# Side-chain swaps in a minibinder against a Thermoplasmatales WLM domain-containing protein

The surface covered by the binder combined strand, helix and loop segments of a WLM domain-containing protein from Thermoplasmatales, and carried aromatic, aliphatic and several basic side chains. The sequence used may represent one domain of the protein.

Target sequence: MDSEITIMGKKLTVIKSERKRPKQSGNILYIPVSFDEHALKEYLRMRLRRIIKSEFSKLSSSGKFFLVGEINFEIVRNFRDKSIISMLKGSTILVREDTIKLSRVDIREILIHELAHIFSSHHDEKFLMAMRYIGGKQRRLPIQL

Starting 68-residue minibinder: MKILIMIIYDDDDKLWIQFKSPDGRRLSREIEMDKKEVEEVIKEAKKIRDKDEDDTEILYKLSNLIRR

The predicted pose of the binder on its target:
């Protein structure tokens, strides 16, 4: 089991403890002594899902867009194409599990990108317009095509 | 609900509406509306989203909503 992990761009020291549930305090992640690598991975997946939902909620409240229907988020280990980190499949945004290491801003940009694919399947003028309105005040500089 | 609809509105009181099924093949066209009409479309779309109806019924209601 790794003694160090990265969550949202921040390196954490992993320390086993008598706690029943994981707890992050500063640069330390306390995990139960009973945790194996599988349990730690499941905790990280759960945490990534919470981060994604939180960033999606912020986009929904600040952007100039509205969705009718339910968007779902799923965490995957890998895609067949290893260069892919996320994908819109139907009404589900699939996100690779190792994106937990990315900054909050980078995770938000992934969401903006995949949400814009609801509007246009190509990186055309309509896609770029959608990204700007979805991101609103949360939008950083446009991505190079 | 299987249908996903994205509504984007700009500062010029114009509306872009796309209807997208989960399989990605049912798109509607861009529709020009004034701000008051956009606000009404969004309000009615929220009511439709909150109902537990099948996709065909939802698509029919949304299509009628954006027609005049």

All structures and changes in binding were computed from modelled interfaces, not measured. In each round, a script made swaps in the current lead, the best design up to that point. Residues below belong to the binder unless labelled as the target's.

## Round 1

Ala45 to Leu enlarged a side chain in helix 1. The starting design had no reliable placement on the target, so Ala45 had no assignable contacts. Predicted binding was essentially unchanged, and the swap was not kept. The variant could not be placed either.

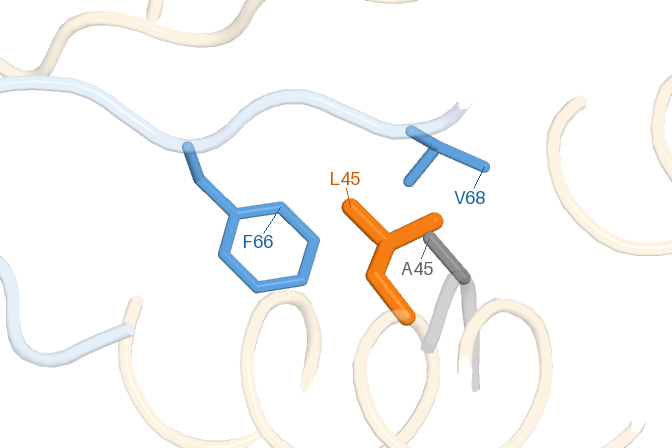
Ala45 to Leu is shown with the old side chain in gray, the new one in orange, and target Phe66 and Val68 in blue. These views use one predicted model apiece and draw its polar contacts as dashes; only those that persist from model to model count as bonds in the text.

## Round 2

Met6 to Lys and Ile7 to Val in strand 1 accompanied Lys20 to Arg in strand 2, all at positions without known partners. Predicted affinity fell. No dependable complex emerged to explain why.

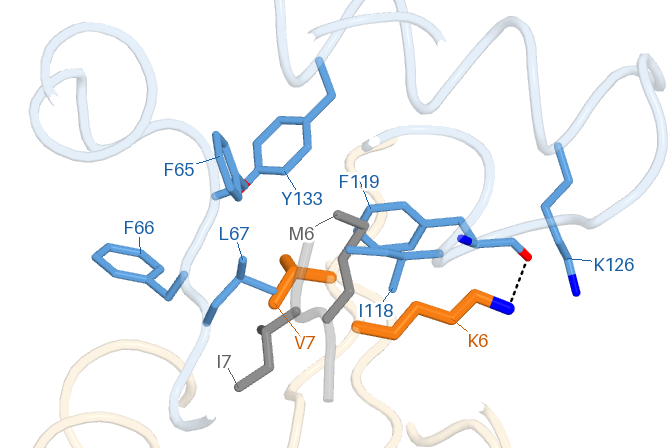
Met6 to Lys and Ile7 to Val are shown with target Phe65, Phe66, Leu67 and Phe119.

## Round 3

Ile3 to Tyr, in a loop, joined Ile8 to Ser and Asp10 to Glu in strand 1, again without prior contacts to consult. The variant was a poorer predicted binder. Its binding mode stayed unresolved, leaving the cause open.

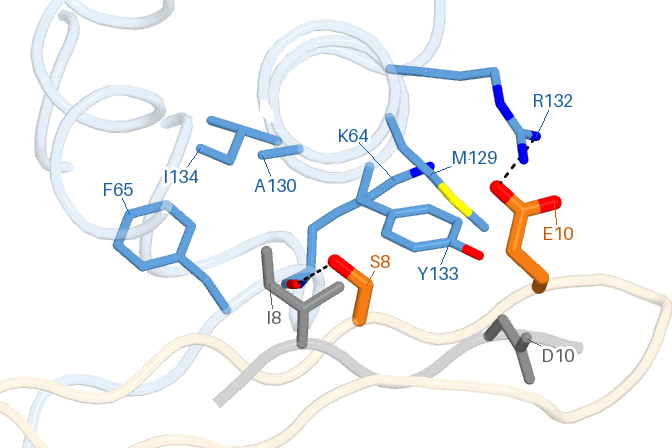
Ile8 to Ser and Asp10 to Glu appear with target Phe65, Met129, Tyr133 and Ile134.

## Round 4

Tyr9 to Phe and Asp10 to Asn removed a hydroxyl and a charge from strand 1, while Glu30 to Asp shortened a strand 3 side chain. None had defined partners. The predicted effect was negative, and the binder's position remained uncertain.

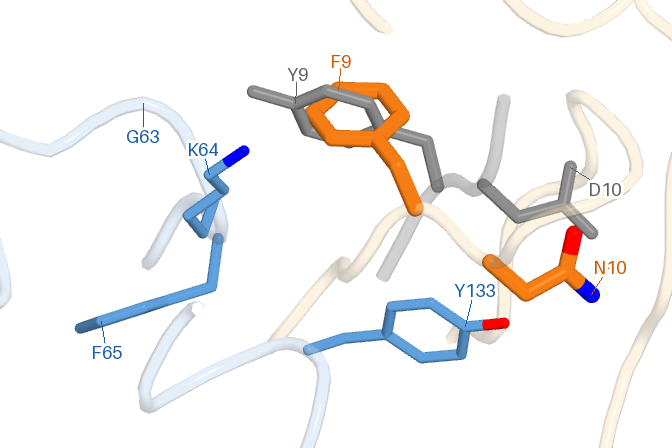
Tyr9 to Phe and Asp10 to Asn appear with target Lys64, Phe65 and Tyr133.

## Round 5

Glu30 to Asp was made alone in the still unplaced starting design. This variant was predicted to bind more weakly. No contacts could be assigned, although aspartate's low preference for strands may have contributed.

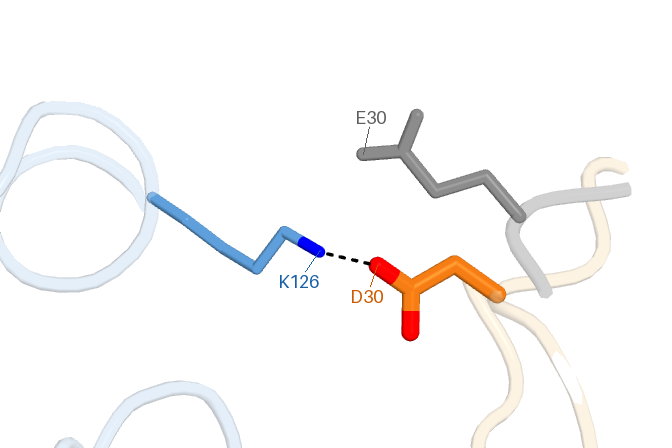
Glu30 to Asp is shown with target Lys126.

## Round 6

Met6 to Leu and Ile7 to Tyr in strand 1 were combined with Trp16 to His in strand 2, all without established contacts. Predicted affinity rose sharply, and the variant became the current lead.

The binder now adopted a well-defined position. Leu6 nestled against target Phe65, Leu67, Ile118 and Phe119, a hydrophobic cluster that would plausibly disfavor the lysine of round 2. Tyr7 lay against target Phe66 and formed a backbone-to-backbone hydrogen bond with it, as paired strands do, while His16 met target Met129. Nonpolar burial and strand pairing probably helped, but no single swap could be credited.

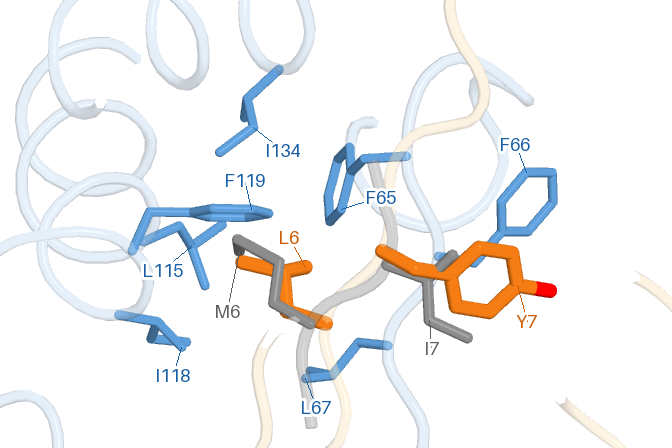
Met6 to Leu and Ile7 to Tyr appear with target Phe65, Phe66, Leu67, Ile118 and Phe119.

## Round 7

The swaps were Ile5 to Val in strand 1, Gln18 to Asn in strand 2 and Asp55 to Pro in helix 2. Ile5 had packed against target Val68 and paired with its backbone. Gln18 had touched target Ile118 and Phe119 and hydrogen-bonded to their backbones, whereas Asp55 had no consistent partner.

The result was a much poorer predicted binder that could no longer be placed reliably. Proline may have disrupted helix 2, although this round did not isolate it.

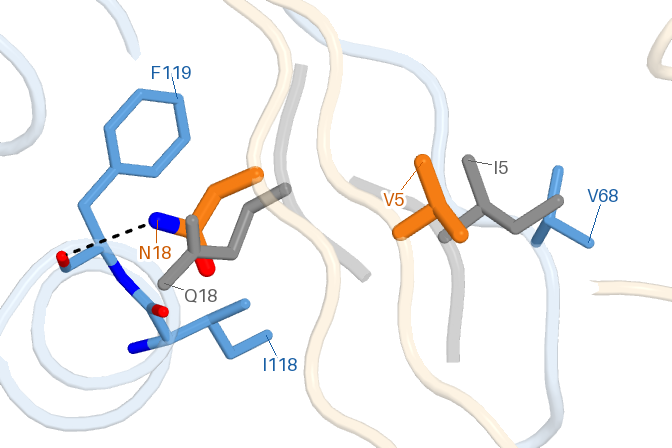
Ile5 to Val and Gln18 to Asn are shown with target Val68, Ile118 and Phe119.

## Round 8

Lys20 to Leu in strand 2 was paired with Leu27 to Glu in strand 3. Lys20 had grazed target Leu88 and Gly90, and Leu27 had made no lasting contact. Predicted affinity fell.

Leu20 reached target Ile118, Glu27 found no partner, and the binder shifted so that Leu4 replaced Ile5 in pairing with target Val68. The altered strand register may have cost more than the new hydrophobic contact returned.

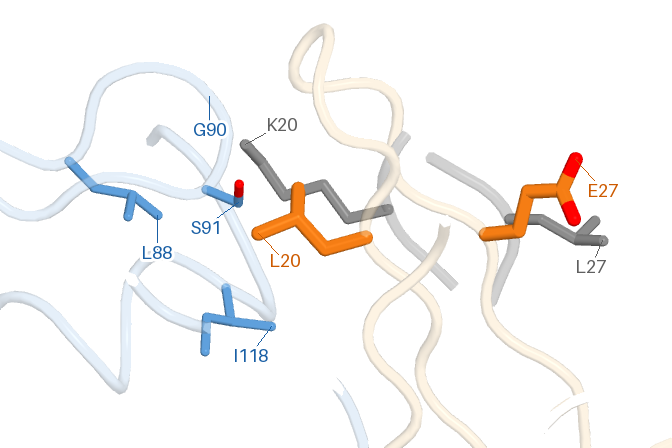
Lys20 to Leu and Leu27 to Glu appear with target Leu88, Gly90, Ser91 and Ile118.

## Round 9

Gln18 to Asn, made alone, shortened the amide side chain that had bonded to the backbones of target Ile118 and Phe119. The variant was predicted to bind much more tightly and became the current lead.

Asn18 retained only packing against target Phe119. However, His16 now also reached that ring, and Arg26 met target Ser120 and Ser121, while Ser28 lost its hydrogen bond to target Lys126. The shorter side chain probably let its neighbors settle closer to the target.

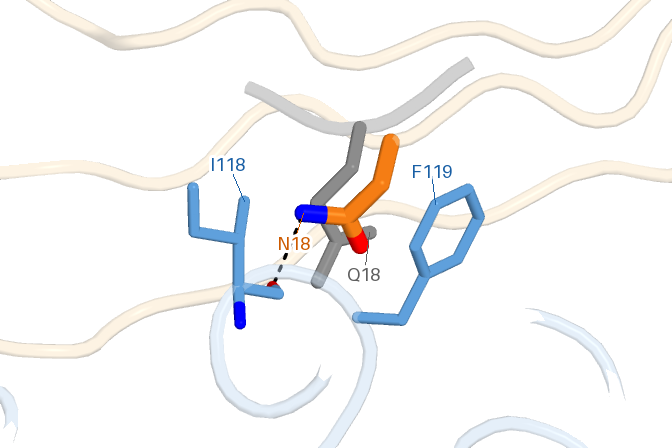
Gln18 to Asn is shown with target Ile118 and Phe119.

## Round 10

Arg49 to Lys preserved the charge of a helix 1 residue that had rested against target Val68. The predicted effect was strongly negative. Lys49 kept that contact, and Asp11 gained a backbone hydrogen bond to target Tyr133, so the contacts did not explain the loss.

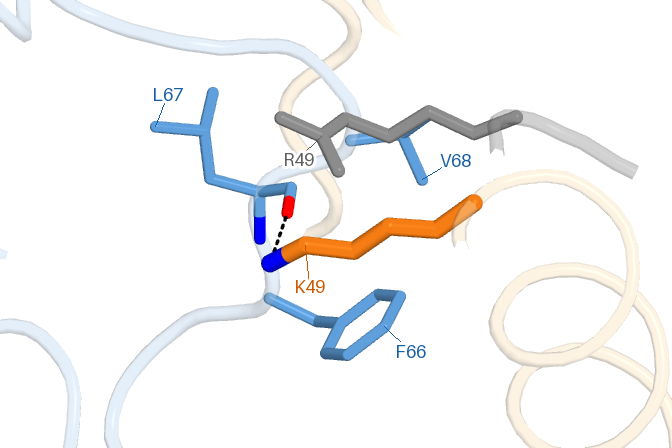
Arg49 to Lys appears with target Phe66, Leu67 and Val68, with the old binder laid onto the new pose.

## Round 11

Ile5 to Val and Tyr7 to Ile changed the strand 1 residues that had packed and paired with target Val68 and Phe66, respectively. The variant was a better predicted binder and became the current lead.

Both pairings persisted. Leu6 and Ile8 gained contact with target Ile134, Ile8 traded target Phe65 for target Ala130, and Lys46 left target Val68. Smaller, strand-favoring side chains may together have seated the strand more snugly. With the other two swaps of round 7 now in the lead, Asp55 to Pro became the likeliest cause of that loss.

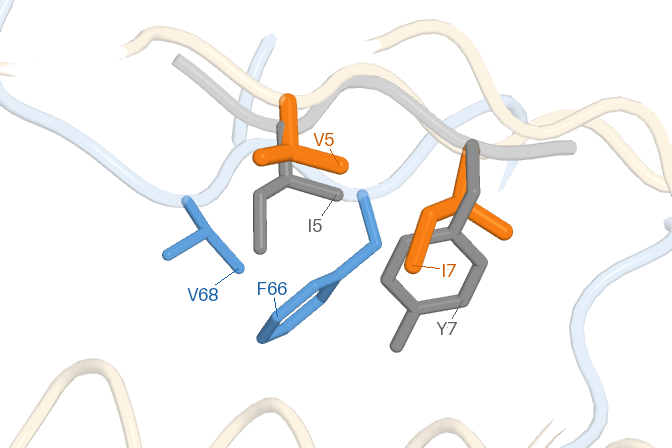
Ile5 to Val and Tyr7 to Ile are shown with target Phe66 and Val68.

## Round 12

Asp11 to Met, in a loop, accompanied Asn18 to Gly. Asp11 had formed salt bridges with target Arg132 and Arg140, and had packed and hydrogen-bonded with target Tyr133. In this lead, Asn18 had touched target Phe119 and bonded to the backbone of target Ile118.

Predicted affinity held about level, and the lead was retained. Met11 kept only the backbone bond to target Tyr133, Gly18 made scant contact, and Ser28 reached target Phe119. Either the salt bridges added little, as is common near solvent, or the swaps offset each other.

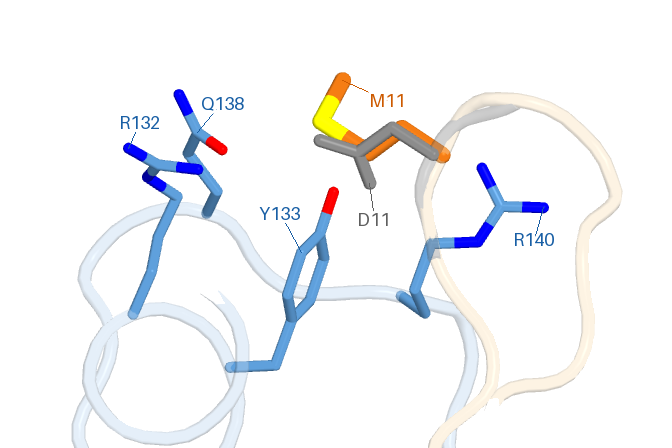
Asp11 to Met appears with target Arg132, Tyr133 and Arg140.

## Round 13

Tyr9 to Val replaced a strand 1 ring that had lain against target Arg140. Predicted affinity fell steeply. Val9 only brushed target Tyr133, and both Leu6 and Ile8 lost target Ile134. Valine was probably too short to reach the arginine, loosening the neighboring packing as well.

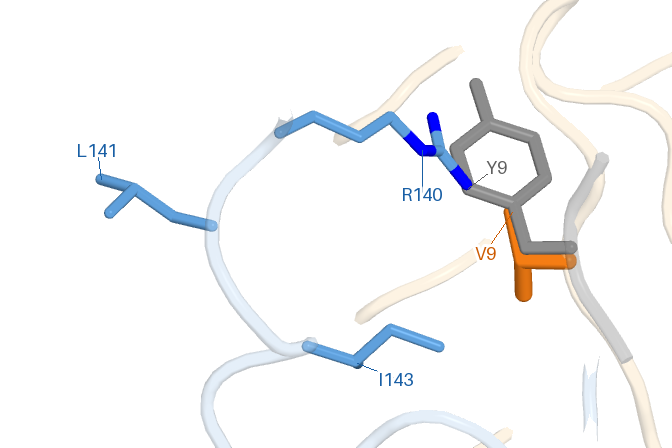
Tyr9 to Val is shown with target Arg140, Leu141 and Ile143.

## Round 14

Lys2 to Gly, in a loop, was combined with Arg49 to Lys. Lys2 had skimmed target Ser91, and Arg49 in this lead had rested on target Phe66. The variant was predicted to bind far more weakly.

Lys49 added contact with target Val68 and a hydrogen bond to the backbone of target Leu67. However, Ile8 lost target Ile134, and Tyr9 and Asp10 lost target Arg140. Given round 10, Lys49 was the likelier cause.

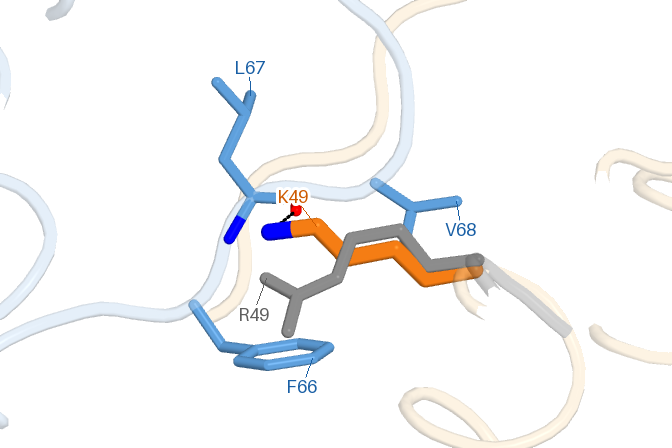
Arg49 to Lys is shown with target Phe66, Leu67 and Val68.

## Round 15

Ile8 to Val, Asn18 to Gln and Arg49 to Lys were made together. Ile8 had sat among target Phe119, Met129, Ala130, Tyr133 and Ile134. Asn18 had engaged target Ile118 and Phe119, and Arg49 target Phe66.

The variant was a far poorer predicted binder, with no dependable placement. Gln18 and Lys49 had each been unfavorable earlier, so the effect of trimming Ile8 could not be separated.

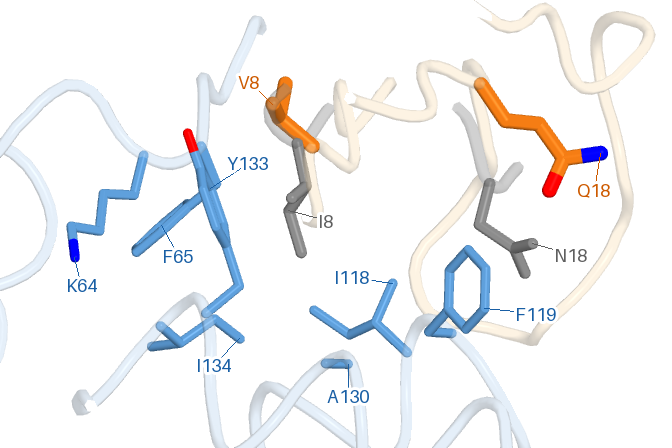
Ile8 to Val and Asn18 to Gln appear with target Ile118, Phe119, Ala130, Tyr133 and Ile134.

## Round 16

Val38 to Ile added a carbon to a helix 1 side chain that had touched target Pro142. The predicted effect was large and negative. Ile38 kept that contact, but Tyr9, Asp10 and Asp11 all lost their interactions with target Arg140. The extra bulk may have displaced this target loop relative to the binder.

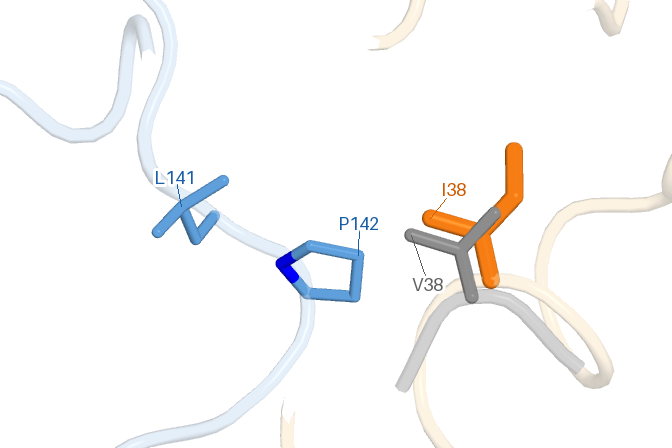
Val38 to Ile is shown with target Leu141 and Pro142.

## The final design and what the target favored

The round 11 design was best overall and a far better predicted binder than the start. It carried Ile5 to Val, Met6 to Leu, Trp16 to His and Gln18 to Asn, with position 7 restored to isoleucine.

Final sequence: MKILVLIIYDDDDKLHINFKSPDGRRLSREIEMDKKEVEEVIKEAKKIRDKDEDDTEILYKLSNLIRR

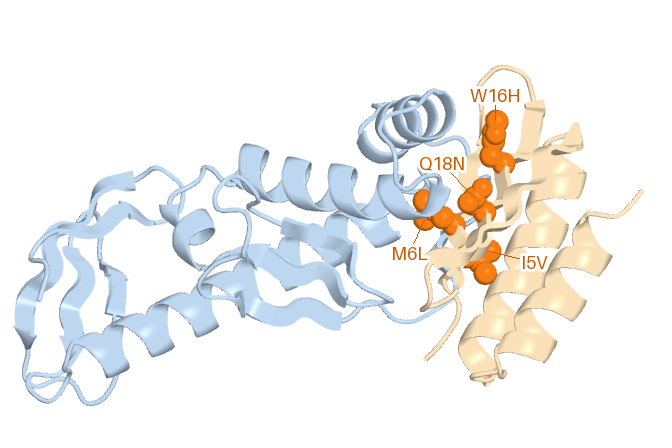
The final complex is shown with the target in pale blue, the binder in pale orange, and side chains that differ from the start as orange spheres.

The predictions favored a binder strand paired with the backbone of target Phe66 and Val68, with β-branched residues at positions 5 and 7. Aliphatic Leu6 and Ile8 filled the hydrophobic surface around target Phe119 and Ile134, although these four positions were changed only alongside others, as was His16. Single swaps gave firmer support for Asn over Gln at 18, aromatic Tyr over Val at 9, compact Val over Ile at 38, and Arg over Lys at 49.

The predictions disfavored variants that shifted the strand register, put proline in helix 2 or lost the packing of Tyr9 against target Arg140, whereas the Asp11 salt bridges appeared less critical. Close fit seemed to matter more than chemical similarity, since conservative swaps at 18, 38 and 49 each changed predicted affinity greatly.